Q: Which surface of the target does this antibody Fv cover?

A: It covers a helix of a flavodoxin-like domain-containing protein, the loop and strand that follow it, and acidic patches on either side. The structures and binding effects described here, however believable, are computed rather than measured.

Q: The target sequence is: MDYQGKKCLIAYFSHAGMNYVSGKIVDLPVGNTERAAQMLRLFTGGDLFHIRTASVYPNDYQEVVKIAKKEKADNARPVLERDIDSIDDYDVIFLGYPNWCGTMPMALWTFLENHDFTDKTIYPFCTHEGSGVGHSLEDIHALCPTAKLGKSLALLGTTIEDAEDDIRRWLRD

The starting antibody is: VH: QVQLVQSGAEVKKPGASVKVSCKASGYTFTDYYLNWVRQAPGQGLEWMGEIGRGGRLKYYDEKFQGRVTMTRDTSISTAYMELSRLRSDDTAVYYCARALHDSLFSADYWGQGTTVTVSS VL: DIQMTQSPSFLSASVGDRVTITCRASQSISKYLAWYQQKPEKAPKRLIYKASTLASGVPSRFSGSGSGTEFTLTISSLQPEDFATYYCQQNFNIHLTFGQGTKLEIK

Computed backbone of the complex, before any changes:
Amino acid sequence: MDYQGKKCLIAYFSHAGMNYVSGKIVDLPVGNTERAAQMLRLFTGGDLFHIRTASVYPNDYQEVVKIAKKEKADNARPVLERDIDSIDDYDVIFLGYPNWCGTMPMALWTFLENHDFTDKTIYPFCTHEGSGVGHSLEDIHALCPTAKLGKSLALLGTTIEDAEDDIRRWLRD
Amino acid sequence: QVQLVQSGAEVKKPGASVKVSCKASGYTFTDYYLNWVRQAPGQGLEWMGEIGRGGRLKYYDEKFQGRVTMTRDTSISTAYMELSRLRSDDTAVYYCARALHDSLFSADYWGQGTTVTVSS
Amino acid sequence: DIQMTQSPSFLSASVGDRVTITCRASQSISKYLAWYQQKPEKAPKRLIYKASTLASGVPSRFSGSGSGTEFTLTISSLQPEDFATYYCQQNFNIHLTFGQGTKLEIK
């Protein structure tokens, strides 16, 4: 993985609160993708950017699932609370997201469409509970055809607290 | 030798703003993150926020969100922290400190501190 | 936010004593913890980072240990210049937090 000596952005979407973890609904004070992004900052020195929607997702897991399914079906572009004004300074983008409805949350479409990723390398990291990355890599490629799509990392949310070694191995590859 | 030299003491009235400067020397300014930490009289250290190496991304503690603005000017190797709508409980010593991922974002060099007094 | 709790808040000890200060995190922070020393009217000075790595120029009587939620700063033989306030700080996430401090005074 070619990130050393380069300026890295760690752009991620994460949902705290009630999440599906290991077959159960669990209250997470920090979302799994955010935990992974913070470890990645410690290892790479990348700049964190938390992709947040202007409309707050509810705490209730079933309501989040319902909203996520509707957003995907409608091909929605949720408005972001705040966006970074430019990514031009970054050569490498670590792109983090949970697997929602077999791909990334629609907020990532909003983020990816708002910026020019030409000549940048994107390294996806996806948190999941057994579904892996789904169709997210194909979706990223379709949204960012002039970027290099690097190796992805799929992280099981159930064991996110033990993910340090997986992330380190991924960065060495 | 690495130095962070801060601006002098300030006395302000409630409702005013203060802008503290932190001039860096002895290292490549754009290689390091800068943190701002304050300490009220007789109290512990309180992290206020961090500004990224390029100055684009800023991370504020929730307590200060909406009142604090952190900037850096790479042409003069100087960082700034501005705190608005001051109240008496903002009376504190304000520190800048640099950090890098090599020491896991712990602060290796600190400015001398700037005393800000807010009184009517 | 990750809350950091130090114990004791206040400690009285004699020169030559072995002193132990404990820091507890509200959630696991792996080993991403630093220790700072602060003397009156001075800026803090970093002693330890990554839980146990001694910062450059810090005397070897200082040591750190722990991981997860429990961390310890030890001074093996207290010297007169060690009377100060000590702070832990988590560096696990970008929203850094300090412990409330431990004031170490001469007995």

How are the mutants compared?

A: Each is made from the best design so far, the parent, and judged against it. Numbering runs sequentially along each chain rather than following an antibody scheme.

Q: What happens with heavy-chain R56D and L57V plus light-chain N93G?

A: Heavy-chain R56 forms salt bridges with target D85 and D89, heavy-chain L57 rests against target D47, F49 and I84, and light-chain N93 meets target Q38. The mutant ranks far worse and has no reliable pose. An aspartate facing an acidic loop plausibly causes repulsion, but the three changes cannot be separated.

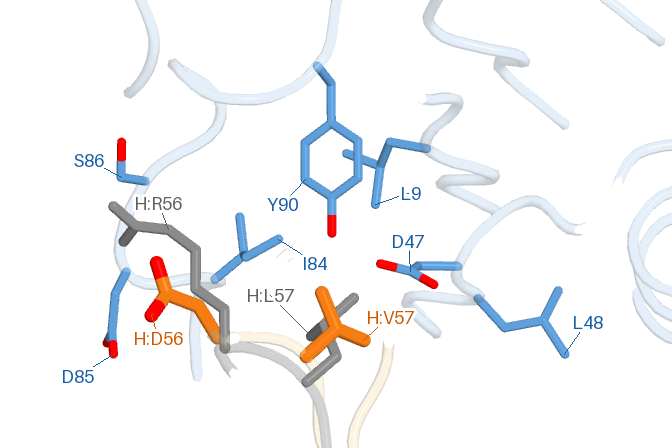
Heavy-chain L57V and R56D are shown near target D47, I84 and D85, with old side chains gray, new ones orange and target residues blue. Throughout, dashed lines are the polar contacts of just the one model drawn; only those that persist from model to model count as bonds in the text.

Q: What about heavy-chain F105Q with light-chain F92E and N93Q?

A: All three original residues lie against the target helix: heavy-chain F105 on R41 and L42, light-chain F92 on R35, and light-chain N93 on Q38. The predicted effect is strongly negative. The new contacts are uncertain, though losing two aromatic rings may leave the helix poorly covered.

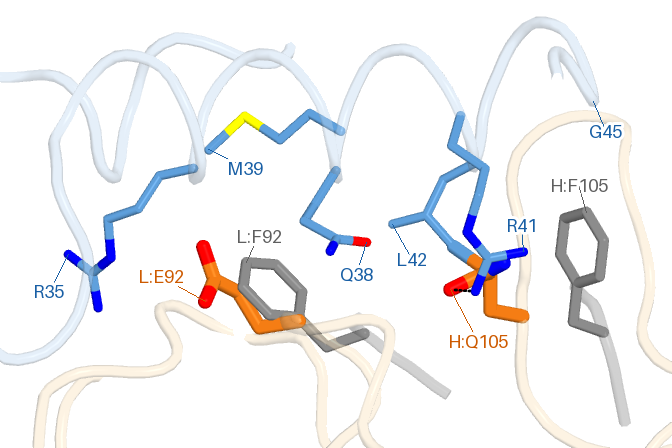
Heavy-chain F105Q and light-chain F92E appear beside target R35, Q38, R41 and L42.

Q: And heavy-chain R56T and L57D with light-chain Q27Y?

A: Heavy-chain R56 and L57 contact the target's acidic loop and neighboring strand, while light-chain Q27 only grazes target V30 and R35. This mutant is inferior by the score, and its placement is unsettled. Likely costs are the loss of arginine's charge and a new carboxylate near target D47.

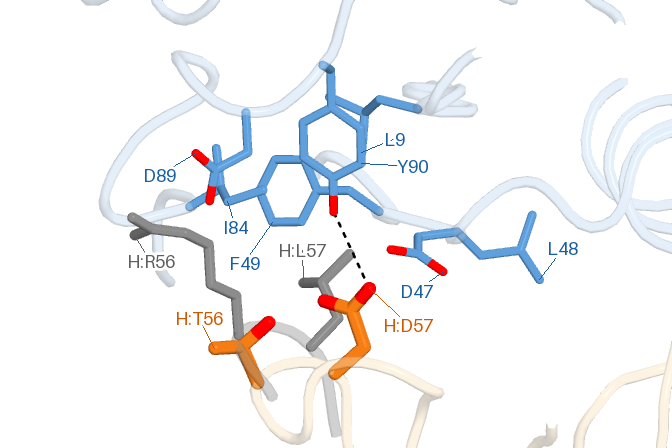
Heavy-chain L57D and R56T are drawn with target D47, F49, I84 and D89.

Q: What does heavy-chain R53N do alone?

A: The arginine hydrogen-bonds to the backbone of target G45. The mutant is predicted to bind far worse. No dependable structure shows why, but asparagine may be too short to reach that backbone.

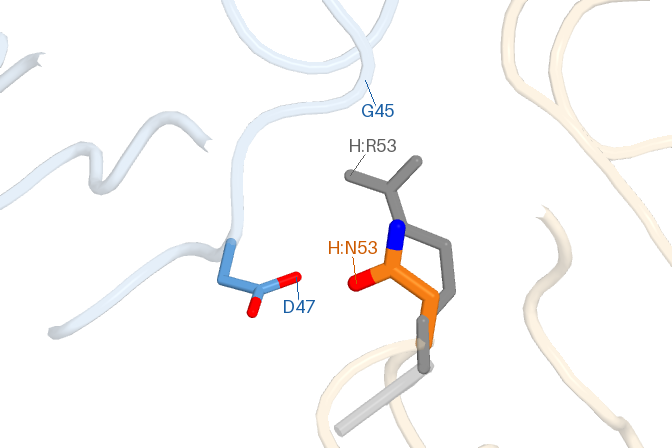
Heavy-chain R53N is shown with target G45 and D47.

Q: How does light-chain N91W fare?

A: The asparagine makes only glancing contact with target L42. The mutant ranks far worse. Its geometry is unresolved, so crowding by the bulky indole is only an inference.

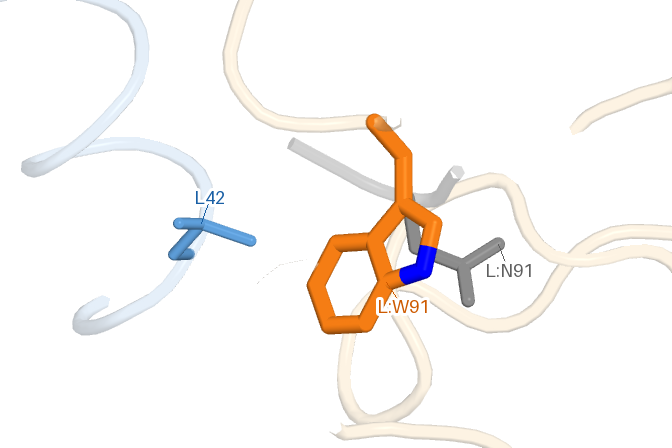
Light-chain N91W appears next to target L42.

Q: What about light-chain I94E?

A: The isoleucine nestles against target R41 and L48. The predicted effect is large and negative, with no trustworthy pose. Although glutamate could in principle pair with target R41, heavy-chain E50 already does so in the parent, and this spot probably needs nonpolar packing.

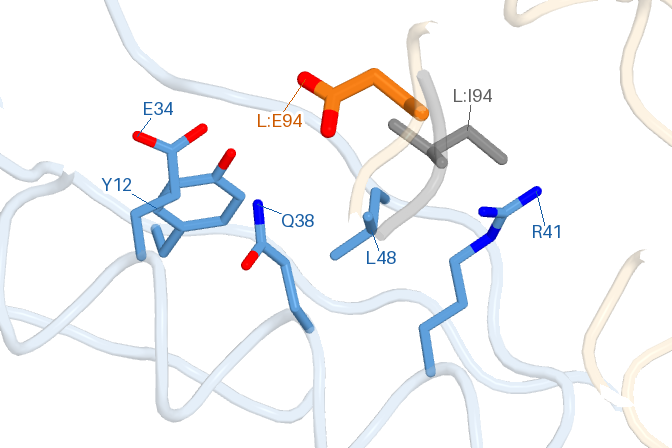
Light-chain I94E is drawn among target Q38, R41 and L48.

Q: Suppose heavy-chain Y33H and R56S are combined with light-chain I94K?

A: Heavy-chain Y33 hydrogen-bonds to target D47 and the G45 backbone. Heavy-chain R56 pairs with target D85 and D89, and light-chain I94 touches target R41 and L48. The mutant is far inferior by the score and cannot be placed with confidence. Lysine may be repelled by target R41, but lost hydrogen bonds or salt bridges could matter as much.

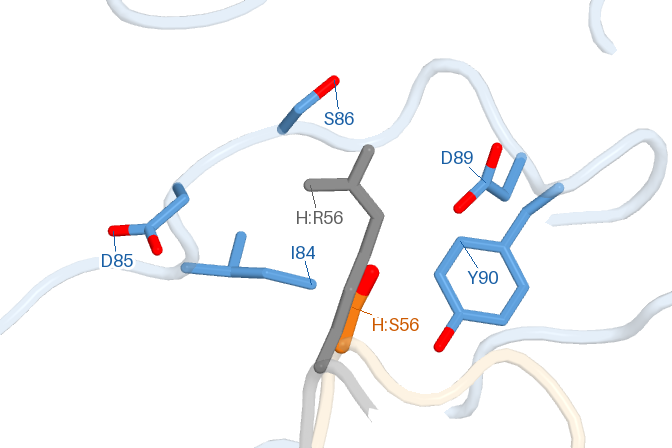
Heavy-chain R56S is shown near target D85, S86, D89 and Y90.

Q: What comes of heavy-chain R53N and Y59N with light-chain Q27W?

A: Heavy-chain R53 bonds to the target G45 backbone, and heavy-chain Y59 both lies against target L48 and bonds to its backbone. Light-chain Q27 skims target V30 and R35. The mutant ranks worse, without a clear pose. Two short asparagines may miss those backbone bonds, though the contacts do not explain why the drop is smaller than for R53N alone.

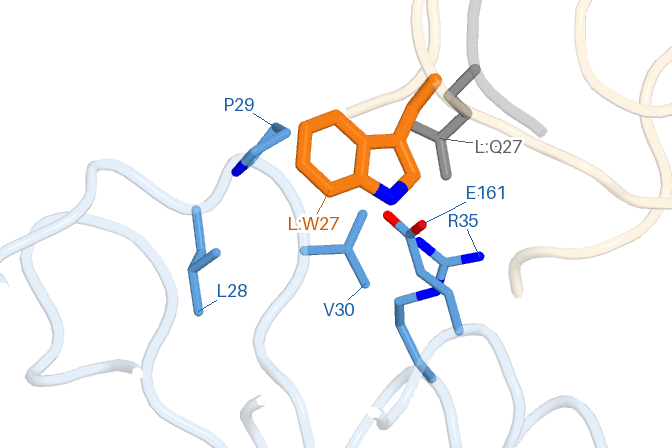
Light-chain Q27W appears with target V30, R35 and E161.

Q: And light-chain Y32H?

A: The tyrosine covers target L42 and hydrogen-bonds to target E164. The mutant is predicted to bind much worse. Its contacts are uncertain, but the smaller ring may be unable to serve both partners.

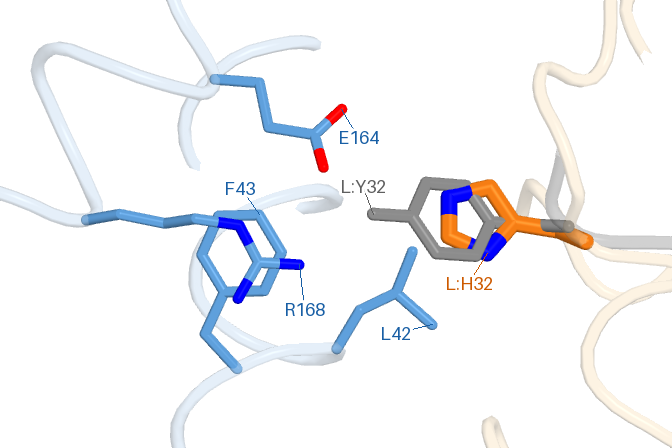
Light-chain Y32H is drawn beside target L42, F43, E164 and R168.

Q: What is the effect of heavy-chain F105L?

A: The phenylalanine presses against target R41 and L42. The predicted effect is strongly negative, and no firm pose emerges. Since leucine is also hydrophobic, the ring's broad, flat face is probably what counts.

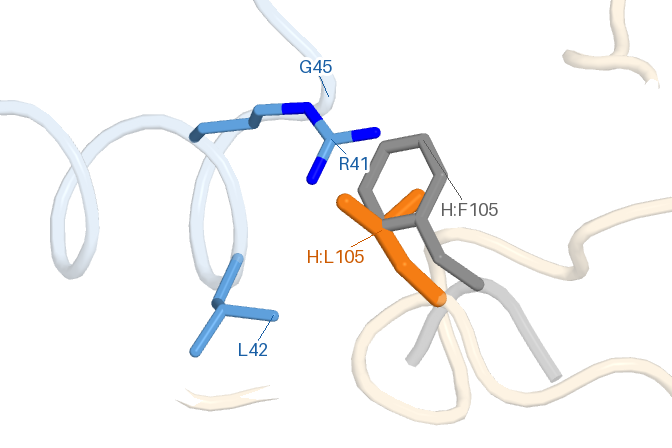
Heavy-chain F105L is shown with target R41, L42 and G45.

Q: How about heavy-chain L57F?

A: The leucine sits against target D47, F49 and I84. The mutant ranks better and becomes the parent. Phenylalanine keeps those contacts and adds target L9 and L48, suggesting that it fills this largely nonpolar patch more completely. Elsewhere, heavy-chain R56 gains a hydrogen bond to the target S86 backbone, and light-chain Y32 now leans on target E164 and bonds to R168. Light-chain N93 loses its packing against target Q38.

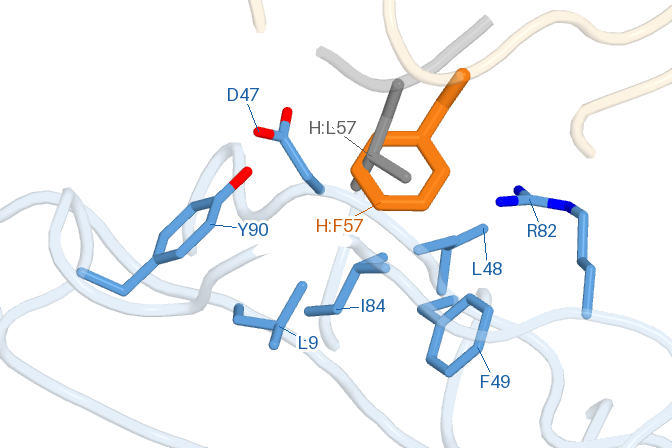
Heavy-chain L57F appears among target L9, D47, L48, F49 and I84.

Q: What does light-chain Y32W do to this parent?

A: Here the tyrosine touches target L42 and E164 and hydrogen-bonds to E164 and R168. The mutant is far inferior by the score, with no reliable structure. Taken with the histidine result, this suggests that the site needs tyrosine's particular size and hydroxyl group.

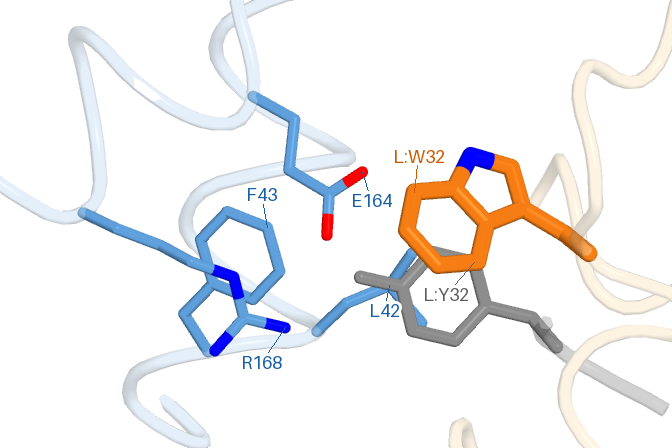
Light-chain Y32W is drawn with target L42, F43, E164 and R168.

Q: What about heavy-chain R53Y with light-chain S30N and F92L?

A: Heavy-chain R53 bonds to the target G45 backbone, light-chain S30 bonds to target E164, and light-chain F92 rests on target R35. The predicted effect is positive, so all three changes carry forward.

Heavy-chain Y53 keeps the backbone bond and adds packing against target G45 and D47. Light-chain N30 retains the E164 bond, while light-chain L92 merely brushes target L42. The heavy-chain T30 backbone gains a bond to target K7, but heavy-chain F57 loses its packing with target L9, F49 and I84. Tyrosine may supply reach that asparagine lacks at heavy-chain position 53, although no single change can take the credit.

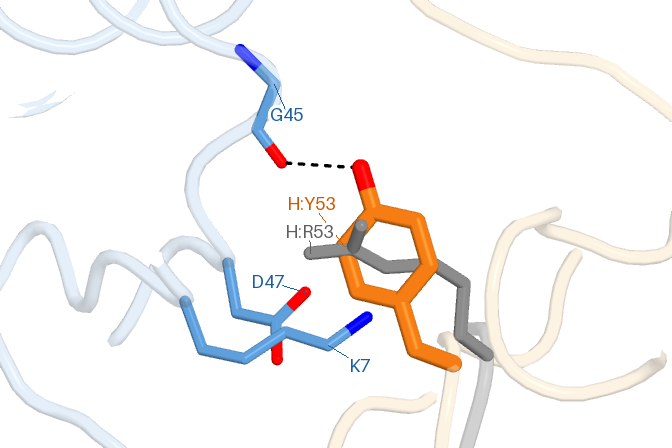
Heavy-chain R53Y is shown near target K7, G45 and D47.

Q: And heavy-chain G52S?

A: The glycine has no consistent contact with the target. The mutant is superior by the score and becomes the parent. Serine only grazes target D47, but heavy-chain F57 regains target L9 and F49, and heavy-chain R56 recovers the salt bridge to target D85 seen in the starting design. Heavy-chain F57 gives up target L48, and heavy-chain T30 loses its bond to target K7. The benefit may be indirect, with serine steadying the CDR-H2 loop.

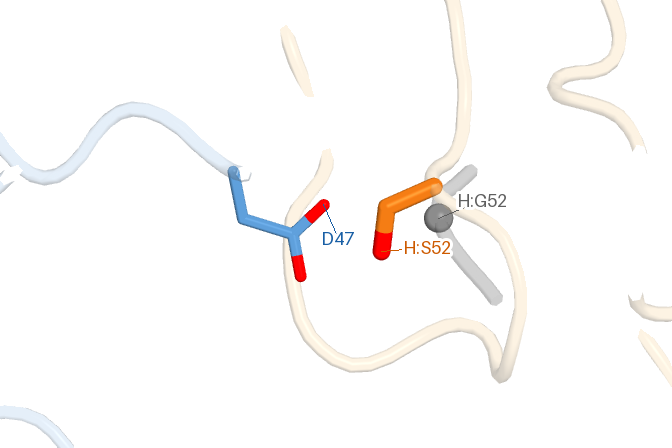
Heavy-chain G52S appears beside target D47.

Q: Which design ranks best overall?

A: It carries heavy-chain G52S, R53Y and L57F with light-chain S30N and F92L. It ranks far better than the start, and its interface is modelled with confidence.

Its sequence is: VH: QVQLVQSGAEVKKPGASVKVSCKASGYTFTDYYLNWVRQAPGQGLEWMGEISYGGRFKYYDEKFQGRVTMTRDTSISTAYMELSRLRSDDTAVYYCARALHDSLFSADYWGQGTTVTVSS VL: DIQMTQSPSFLSASVGDRVTITCRASQSINKYLAWYQQKPEKAPKRLIYKASTLASGVPSRFSGSGSGTEFTLTISSLQPEDFATYYCQQNLNIHLTFGQGTKLEIK

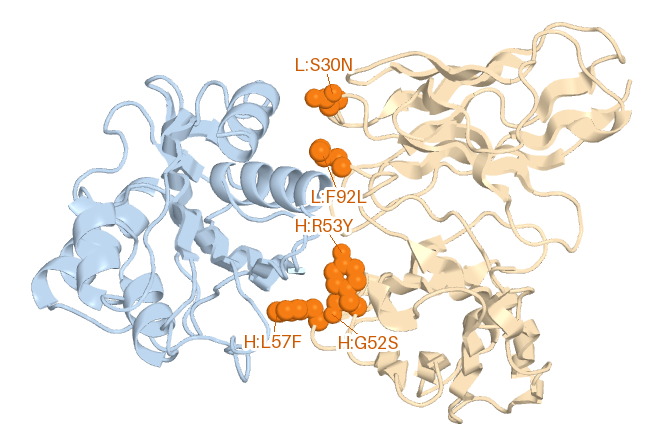
The whole complex is shown with the target pale blue, the binder pale orange and side chains that differ from the start as orange spheres.

Q: What does this target want from a binder?

A: On the helix around target R41 and L42, the predictions favor phenylalanine at heavy-chain 105, nonpolar isoleucine at light-chain 94, and tyrosine at light-chain 32, which also reaches target E164. Heavy-chain E50 and L104 add a salt bridge and packing there, though neither is varied.

Along target G45 to F49, they favor phenylalanine at heavy-chain 57, serine at 52, and a residue at 53 long enough to bond to the backbone, such as tyrosine. Heavy-chain Y33 and Y59 supply hydrogen bonds, and heavy-chain R56 complements target D85 and D89, although these three are varied only alongside other changes.

The predictions argue against shrinking the main contact residues, placing charge at light-chain 94, exchanging light-chain Y32 for histidine or tryptophan, and putting a large ring at light-chain 91.